The target was arsenate reductase from Flavobacteriales.

Target sequence: MIKVLHNNACSKSRAILEHLDENNVHFEIIDFIENPLSETELRTVVKKLNTDVKDLIRKNDPLFREKYCDKEYTEDEWIKILLESPSLMQRPILIKGSVAMIGRPIENVRFFIEK

Starting antibody Fv: VH: EVQLVESGGGLVQPGGSLRLSCAASGFTFSDFSMNWVRQAPGKGLEWVGEIENRGDVITTHYAESVKGRFTISRDDSKNSLYLQMNSLKTEDTAVYYCARLPNYRQTRVSPGLRETPWGQGTTVTVSS VL: DIVMTQTPLSLSVTPGQPASISCKSSQSLLRSNGKNALNWVLQKPGQSPQRLIYEASNRDSGVPDRFSGSGSGTDFTLKISRVEAEDVGVYYCMQYRTLPTFGQGTKLEIK

The two are predicted to dock like this:
Amino acid sequence: MIKVLHNNACSKSRAILEHLDENNVHFEIIDFIENPLSETELRTVVKKLNTDVKDLIRKNDPLFREKYCDKEYTEDEWIKILLESPSLMQRPILIKGSVAMIGRPIENVRFFIEK
Amino acid sequence: EVQLVESGGGLVQPGGSLRLSCAASGFTFSDFSMNWVRQAPGKGLEWVGEIENRGDVITTHYAESVKGRFTISRDDSKNSLYLQMNSLKTEDTAVYYCARLPNYRQTRVSPGLRETPWGQGTTVTVSS
Amino acid sequence: DIVMTQTPLSLSVTPGQPASISCKSSQSLLRSNGKNALNWVLQKPGQSPQRLIYEASNRDSGVPDRFSGSGSGTDFTLKISRVEAEDVGVYYCMQYRTLPTFGQGTKLEIK
């Protein structure tokens, strides 16, 4: 089963969900904006993504531009920022077992589903 | 076919302990949050607690009426859910169901996974 | 916790007649995706609970089309257009917008 971290209010990722359905991929959508991740959960997602936490930040978000864009933060500090302000996190994030990916662009999702 | 089978119910005195088990089959058990729900004689359904598996992080939540006395655990290698009940009271007398309920963070799931199976229940009687 | 209130608590219906069960929540069950986190569950005599309706309005596979769910936010309704003998049991609404809570149940009987 693929777990999808996303906000479903007006899904820009409808194409991803349609693709999962068309390929009979079992999935669930977890809304992490309405129900934020715990620190342990977020650190687990970062480990599965195998990426720097700073690369999970949506740099076009108004909050980032107002408060965070002109400063440097440690990885632990970025984790706390994302816990306080979940809207800053890149989405969707697809999780399959021990690995994860950012679901952009949609073309990369094809390889992730196929394994 | 999806199946949940509870066991371990019985008669126990107040202050006693009992461990319930739920054997799951027909689905990838490790992918789902699992729940215990109880029903006292002649009463409605009462949620007891849940155990989540979210990205390999295990989290438990409990109803206030059982907090500190009951512990939910799971063994994904055995497709098994457990309820350890300690300091039992007469008001804990009920049929106990294991169930796969939707998680509060889940906003959508693929059609093949929408099932919310319930077990047959196991009876716990707390009486002197 | 979200409190779920069902009315009526007991309902006696002549076969072939409609039935309506109300469920009200103490907080909105509407999610950001426009879906309501509410299921309807039936417990037939001597049986385990089974889901009838998910996301307030969608029938499960195998549920007759005489069952319909409606409502949004805090007010929800389950309707049976023509009650049959097999419909007897206790009907519960259940929310999962937060940790699950159930309504008190509505016992449906045939008179």

All structures and binding outcomes described here were computed, not measured.

The first design carried light R97->S, with residues numbered sequentially along each chain. This CDR-L3 arginine had formed a salt bridge with E34 in a target loop. The predicted affinity was compromised relative to the start, which remained the running best. No reliable pose emerged, so the new contacts were unknown, but a short, neutral serine presumably could not replace the charge pairing.

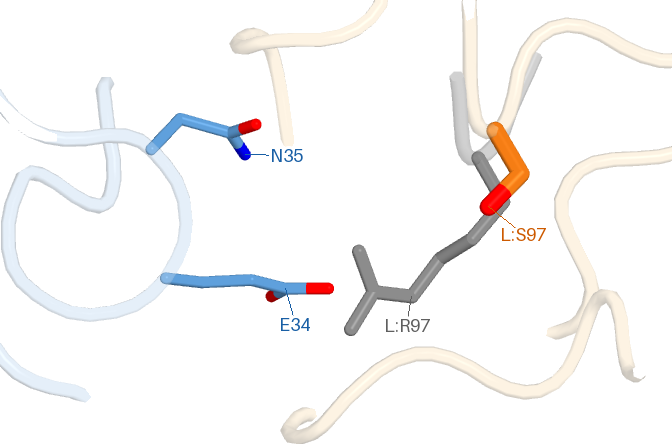
Light R97->S beside target E34 and N35, with the old side chain in gray, the new one in orange and target residues in blue. The close-ups each come from a single predicted structure, whose polar contacts are dashed; the text goes by what most predictions agree on, which may be fewer bonds.

Heavy Y104->P changed a CDR-H3 tyrosine that had rested against target N35. My guess from the prediction was that it weakened binding. The complex could not be placed with confidence. Proline removes the aromatic ring and restricts the backbone, and either effect might have unsettled the loop.

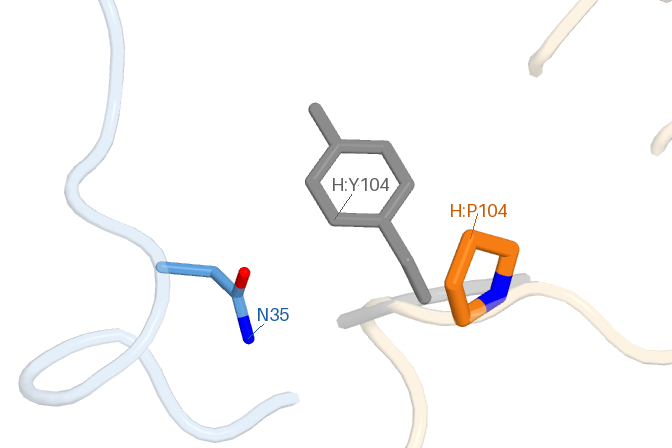
Heavy Y104->P beside target N35.

Light R97->L put leucine in place of the arginine paired with target E34. It was worth a look because it impaired predicted binding. There was no dependable pose to inspect. Since neither serine nor leucine had stood in for arginine, the positive charge probably mattered in the starting interface.

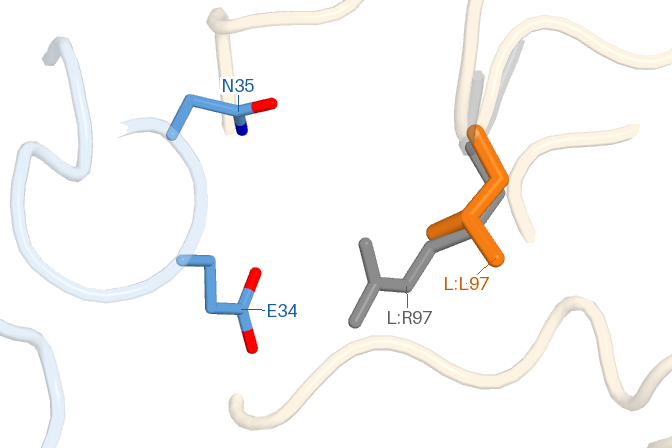
Light R97->L beside target E34 and N35.

The next design combined heavy R105->N, heavy R108->L and light S32->G. In CDR-H3, heavy R105 had formed a salt bridge with target E41, touched I30 and N35, and hydrogen-bonded to the backbone of D31 and P36. Heavy R108 had lain against target L17 and I29, while light S32 in CDR-L1 had touched target A9 and hydrogen-bonded to D31 and E34. The model output was impaired binding. The pose was uncertain, and the loss could not be assigned to any one substitution.

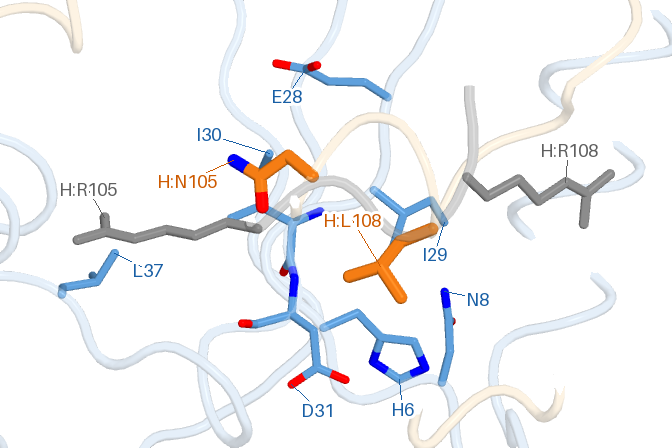
Heavy R105->N and R108->L, laid onto the earlier design's pose, near target H6, N8, E28 to D31 and L37.

Heavy D31->L replaced a CDR-H1 aspartate that had touched target M1 and made a backbone hydrogen bond to target K3. Under this variant, the interaction was predicted to be disfavoured. No trustworthy pose was available, though an acid may suit the surroundings of a lysine and the start of the target chain better than leucine does.

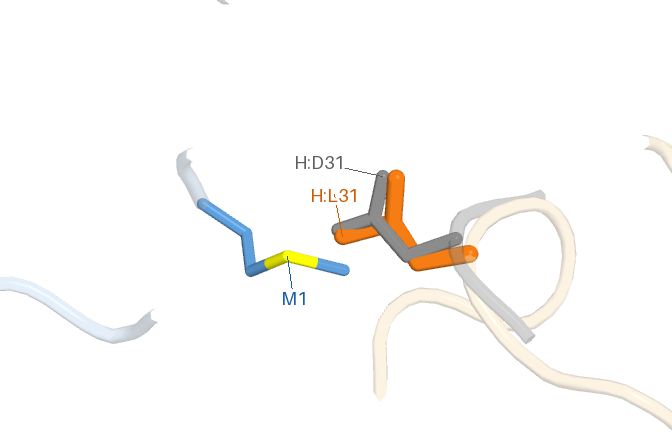
Heavy D31->L beside target M1.

Heavy D56->G, heavy R105->K and light R97->H came together. The original residues had formed salt bridges with target K48, E41 and E34, respectively. Predicted affinity fell below that of the running best, and the binding geometry was unresolved. Lysine kept its charge, but disturbing several ion pairs at once may have cost too much.

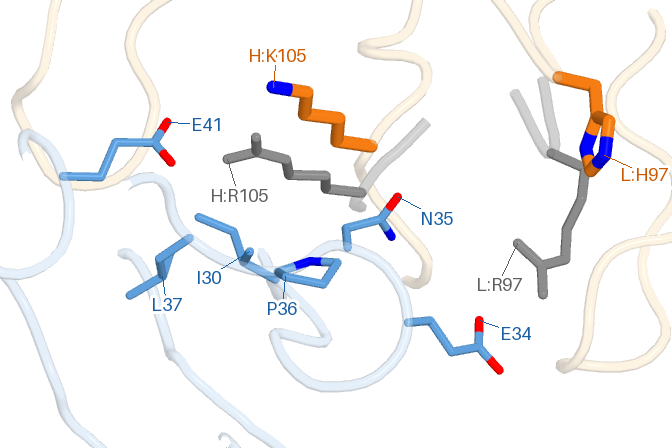
Heavy R105->K and light R97->H near target I30, E34 to L37 and E41.

Another design joined heavy D31->Q, heavy R105->V and light S32->L. Heavy D31 had met target M1 and K3, heavy R105 had reached target E41, and light S32 had hydrogen-bonded to target D31 and E34. My reading of the prediction was that binding weakened. Lost polar contacts were a plausible cause, but without a credible pose or the matching single variants, their shares were unknown.

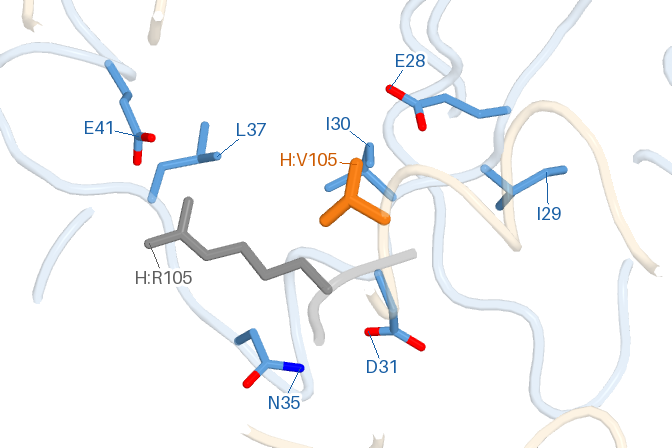
Heavy R105->V, laid onto the earlier design's pose, near target E28 to D31, N35, L37 and E41.

Heavy D31->I placed a branched hydrocarbon where aspartate had contacted target M1 and K3. It merited a look because, like leucine, it impaired modelled binding and gave no settled pose. The pair suggested that this position preferred an acidic or polar side chain. The start was still the running best.

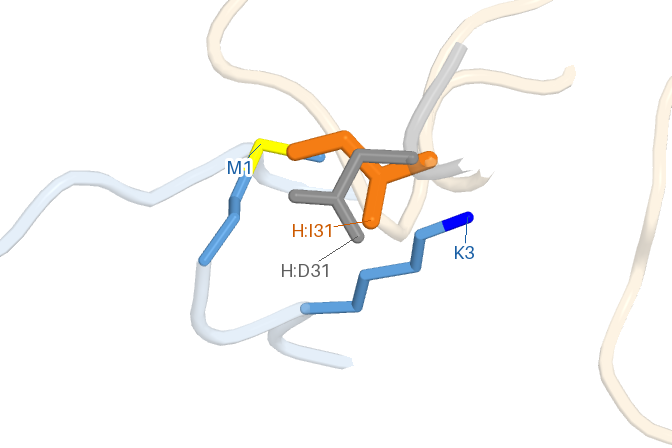
Heavy D31->I, laid onto the earlier design's pose, beside target M1 and K3.

Heavy R54->L changed a CDR-H2 arginine that had leaned on E41, in a target helix, and formed a salt bridge with it. The model output was greatly improved binding, and this design became the running best. Leucine kept contact with target E41 and also reached the strand residues K3 and I30, while heavy E52 no longer sat close to the like charge of target E41. Nonpolar packing probably suited this site better than a salt bridge to an acid already paired with heavy R105.

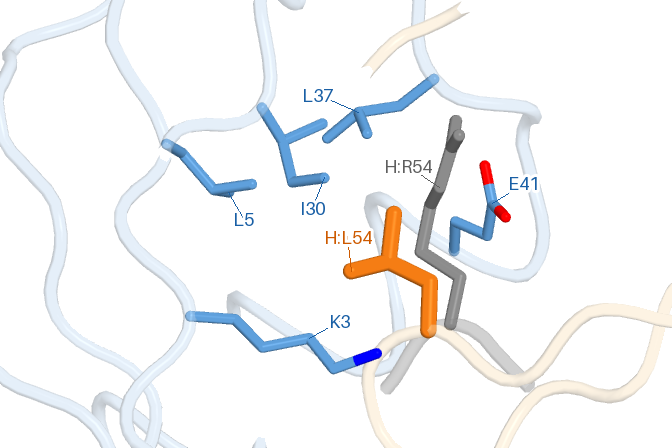
Heavy R54->L among target K3, L5, I30, L37 and E41.

With heavy L54 carried forward, heavy R105->M replaced the arginine that paired with target E41, touched I30 and N35, and shared a backbone hydrogen bond with D31. Under this variant, the modelled interaction was strongly disfavoured. Methionine preserved the packing and backbone bond but not the salt bridge. Heavy E52 again lay near target E41, and heavy L54 lost target K3 and I30. The arginine's charge therefore seemed to help seat CDR-H2 as well.

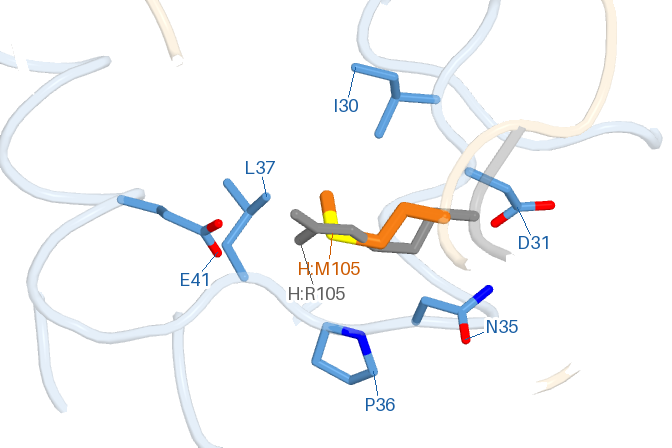
Heavy R105->M near target I30, D31, N35 to L37 and E41.

Heavy R105->Q put a neutral amide in place of the same partner of target E41. Predicted affinity was severely compromised. Glutamine retained the packing and backbone pairing and added a hydrogen bond to the backbone of target N35, but the salt bridge disappeared and the CDR-H2 contacts changed as they had with methionine. Polarity apparently could not substitute for charge.

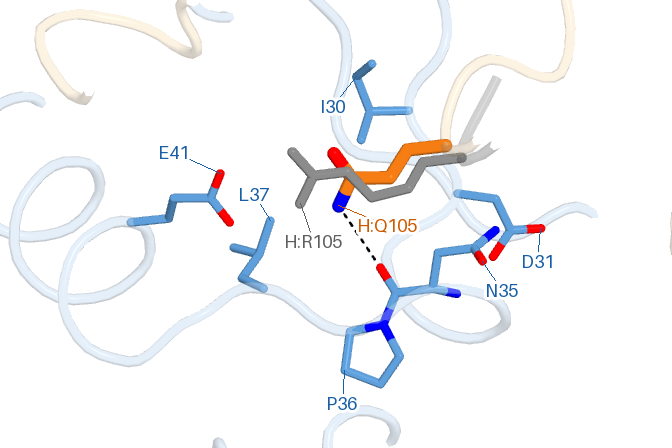
Heavy R105->Q near target I30, D31, N35 to L37 and E41.

Heavy G55->Q, R105->G and Q106->I were combined next. Heavy G55 had only grazed target T44 and K48, heavy R105 had paired with target E41, and heavy Q106 had hydrogen-bonded to target E28. My guess, following the model, was that binding weakened greatly. The new glutamine lay against target E41, T44 and V45, and isoleucine against E28, while glycine made only glancing contact. Losing the arginine was the likeliest cause, given the single substitutions there, and it could have masked the effects of the others.

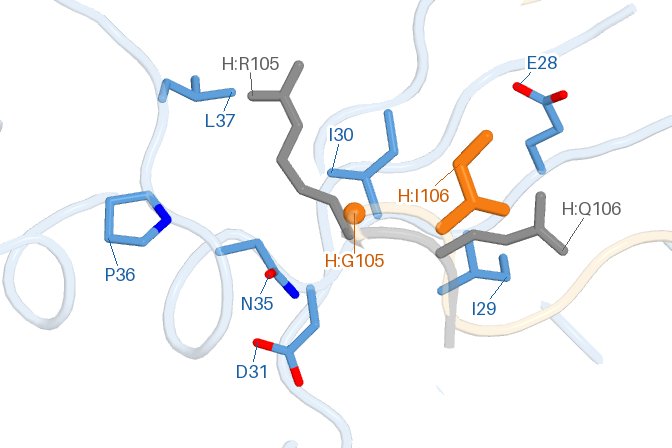
Heavy R105->G and Q106->I near target E28 to D31 and N35 to L37.

Heavy Q106->L changed only the CDR-H3 glutamine that hydrogen-bonded to E28 on a target strand. It deserved attention because it impaired predicted binding even though leucine nestled against target E28 and I30. Elsewhere, heavy L54 lost target K3, light S32 lost a hydrogen bond to target E34, and heavy E52 approached target E41. Accommodating leucine may have shifted the wider interface.

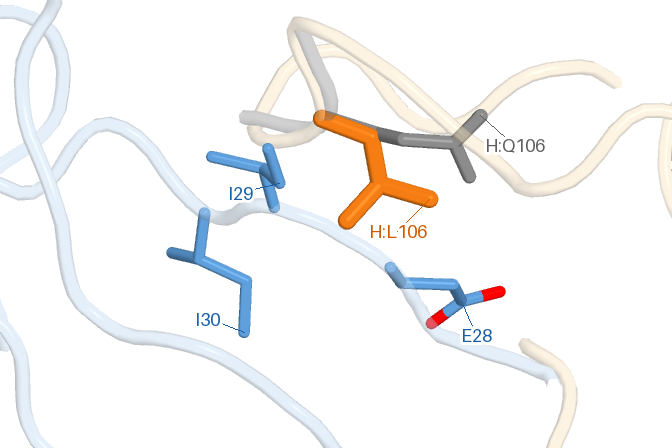
Heavy Q106->L beside target E28, I29 and I30.

Heavy G55->Y added an aromatic side chain in CDR-H2, where glycine had scarcely reached target T44 and K48. The model returned impaired binding. Tyrosine contacted target E41 and a hydrophobic patch of L5, I30, L37, V45 and I95. However, heavy D31 and N53 lost their backbone hydrogen bonds to target K3, and heavy L54 left target E41. The ring was probably too bulky to fit without displacing its neighbours.

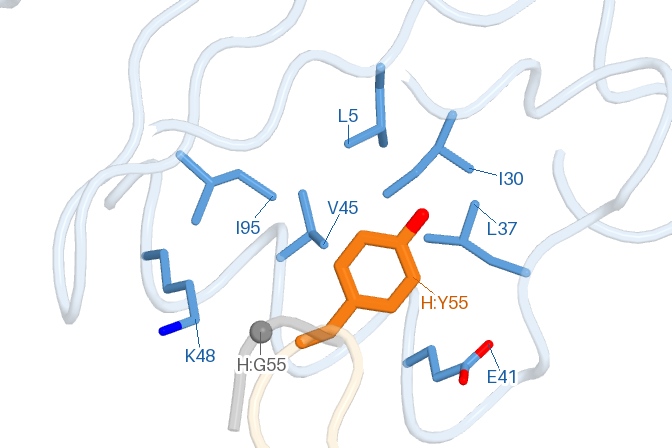
Heavy G55->Y among target L5, I30, L37, E41, V45, K48 and I95.

Heavy Q106->V exchanged the hydrogen-bond partner of target E28 for valine. Under this variant, the interaction was predicted to be favoured, and the design became the running best. Valine rested against target E28, and the only loss elsewhere was the contact between heavy R105 and target I30. The contacts alone did not explain the gain. Valine is smaller than leucine and branches at the beta carbon, so it may have supported an extended backbone alongside the target strand without crowding it.

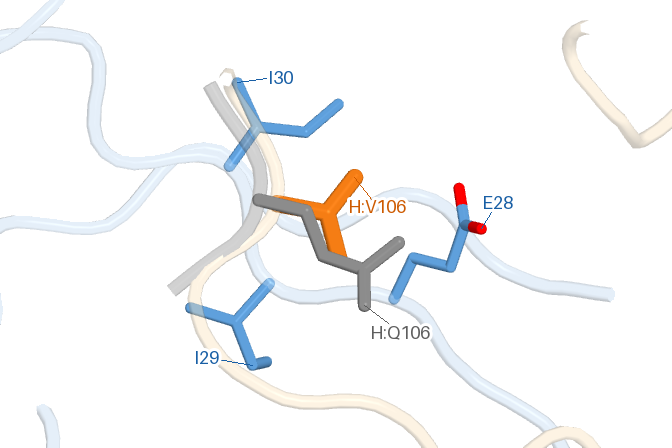
Heavy Q106->V beside target E28, I29 and I30.

With heavy L54 and V106 in place, heavy S110->T altered a CDR-H3 serine that touched target H26 and hydrogen-bonded to the backbone of F27. Predicted affinity was essentially unaltered, and the running best kept serine. Threonine made the same contacts, and heavy D31 gained a hydrogen bond to the backbone of target M1. The shared hydroxyl probably did the work, with little contribution from the added methyl.

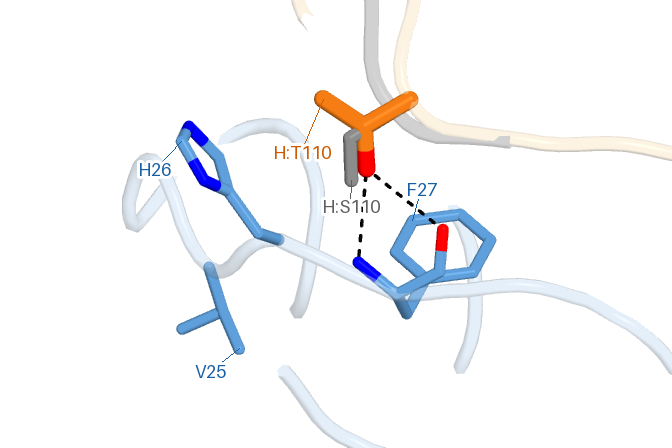
Heavy S110->T beside target V25, H26 and F27.

Heavy G55->I, heavy R108->Y and light R97->Y were made together. Heavy G55 had brushed target T44 and K48, and light R97 had paired with target E34. Heavy R108 by then formed a salt bridge with target D21, lay against F27 and I29, and shared a backbone bond with I29. My reading of the model was that binding strengthened, and all three substitutions entered the running best.

Isoleucine met target I30, V45 and I95, and heavy L54 gained a backbone hydrogen bond to target K3 while losing E41. Heavy Y108 hydrogen-bonded to target D21 and kept the arginine's other contacts, whereas light Y97 had no persistent contact. Isoleucine may have fitted the hydrophobic patch better than tyrosine had, but no substitution could be credited individually.

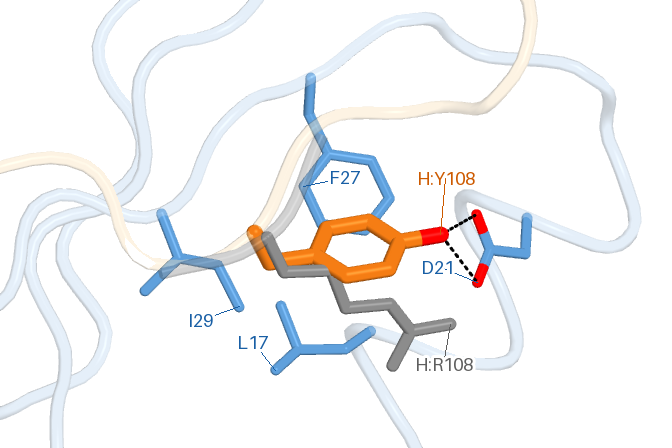
Heavy R108->Y near target L17, D21, F27 and I29.

That design was the best overall and was predicted to bind far better than the start. It carried heavy R54->L, G55->I, Q106->V and R108->Y, together with light R97->Y.

Final antibody Fv: VH: EVQLVESGGGLVQPGGSLRLSCAASGFTFSDFSMNWVRQAPGKGLEWVGEIENLIDVITTHYAESVKGRFTISRDDSKNSLYLQMNSLKTEDTAVYYCARLPNYRVTYVSPGLRETPWGQGTTVTVSS VL: DIVMTQTPLSLSVTPGQPASISCKSSQSLLRSNGKNALNWVLQKPGQSPQRLIYEASNRDSGVPDRFSGSGSGTDFTLKISRVEAEDVGVYYCMQYYTLPTFGQGTKLEIK

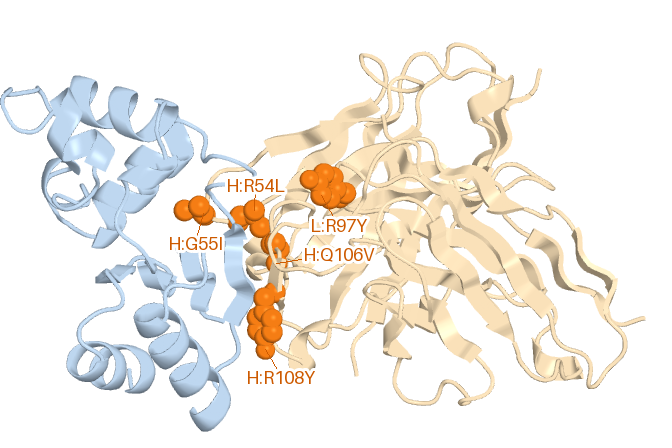
The whole final complex, with the target in pale blue, the binder in pale orange and side chains that differ from the start as orange spheres.

The predictions favoured a CDR-H3 running along the target backbone, with heavy R105 bonded to target D31, heavy T107 and Y108 to target I29, and heavy S110 to target F27. The clearest side-chain preference there was arginine at heavy 105, opposite target E41. Heavy 106 did best with compact valine, and heavy 110 accepted serine or threonine.

In CDR-H2, they favoured leucine at heavy 54, against target I30, and the best design retained the salt bridge between heavy D56 and target K48. Isoleucine at heavy 55 and tyrosine at heavy 108 were supported only in combination with light Y97. That combination also showed that the salt bridge from light 97 to target E34 could be given up, although it had seemed important at the start.

The predictions argued against neutral residues at heavy 105, aliphatic residues at heavy 31, proline at heavy 104, leucine at heavy 106 and tyrosine at heavy 55. Added nonpolar contact appeared to pay only when the surrounding polar network, particularly at target K3 and E41, stayed largely intact.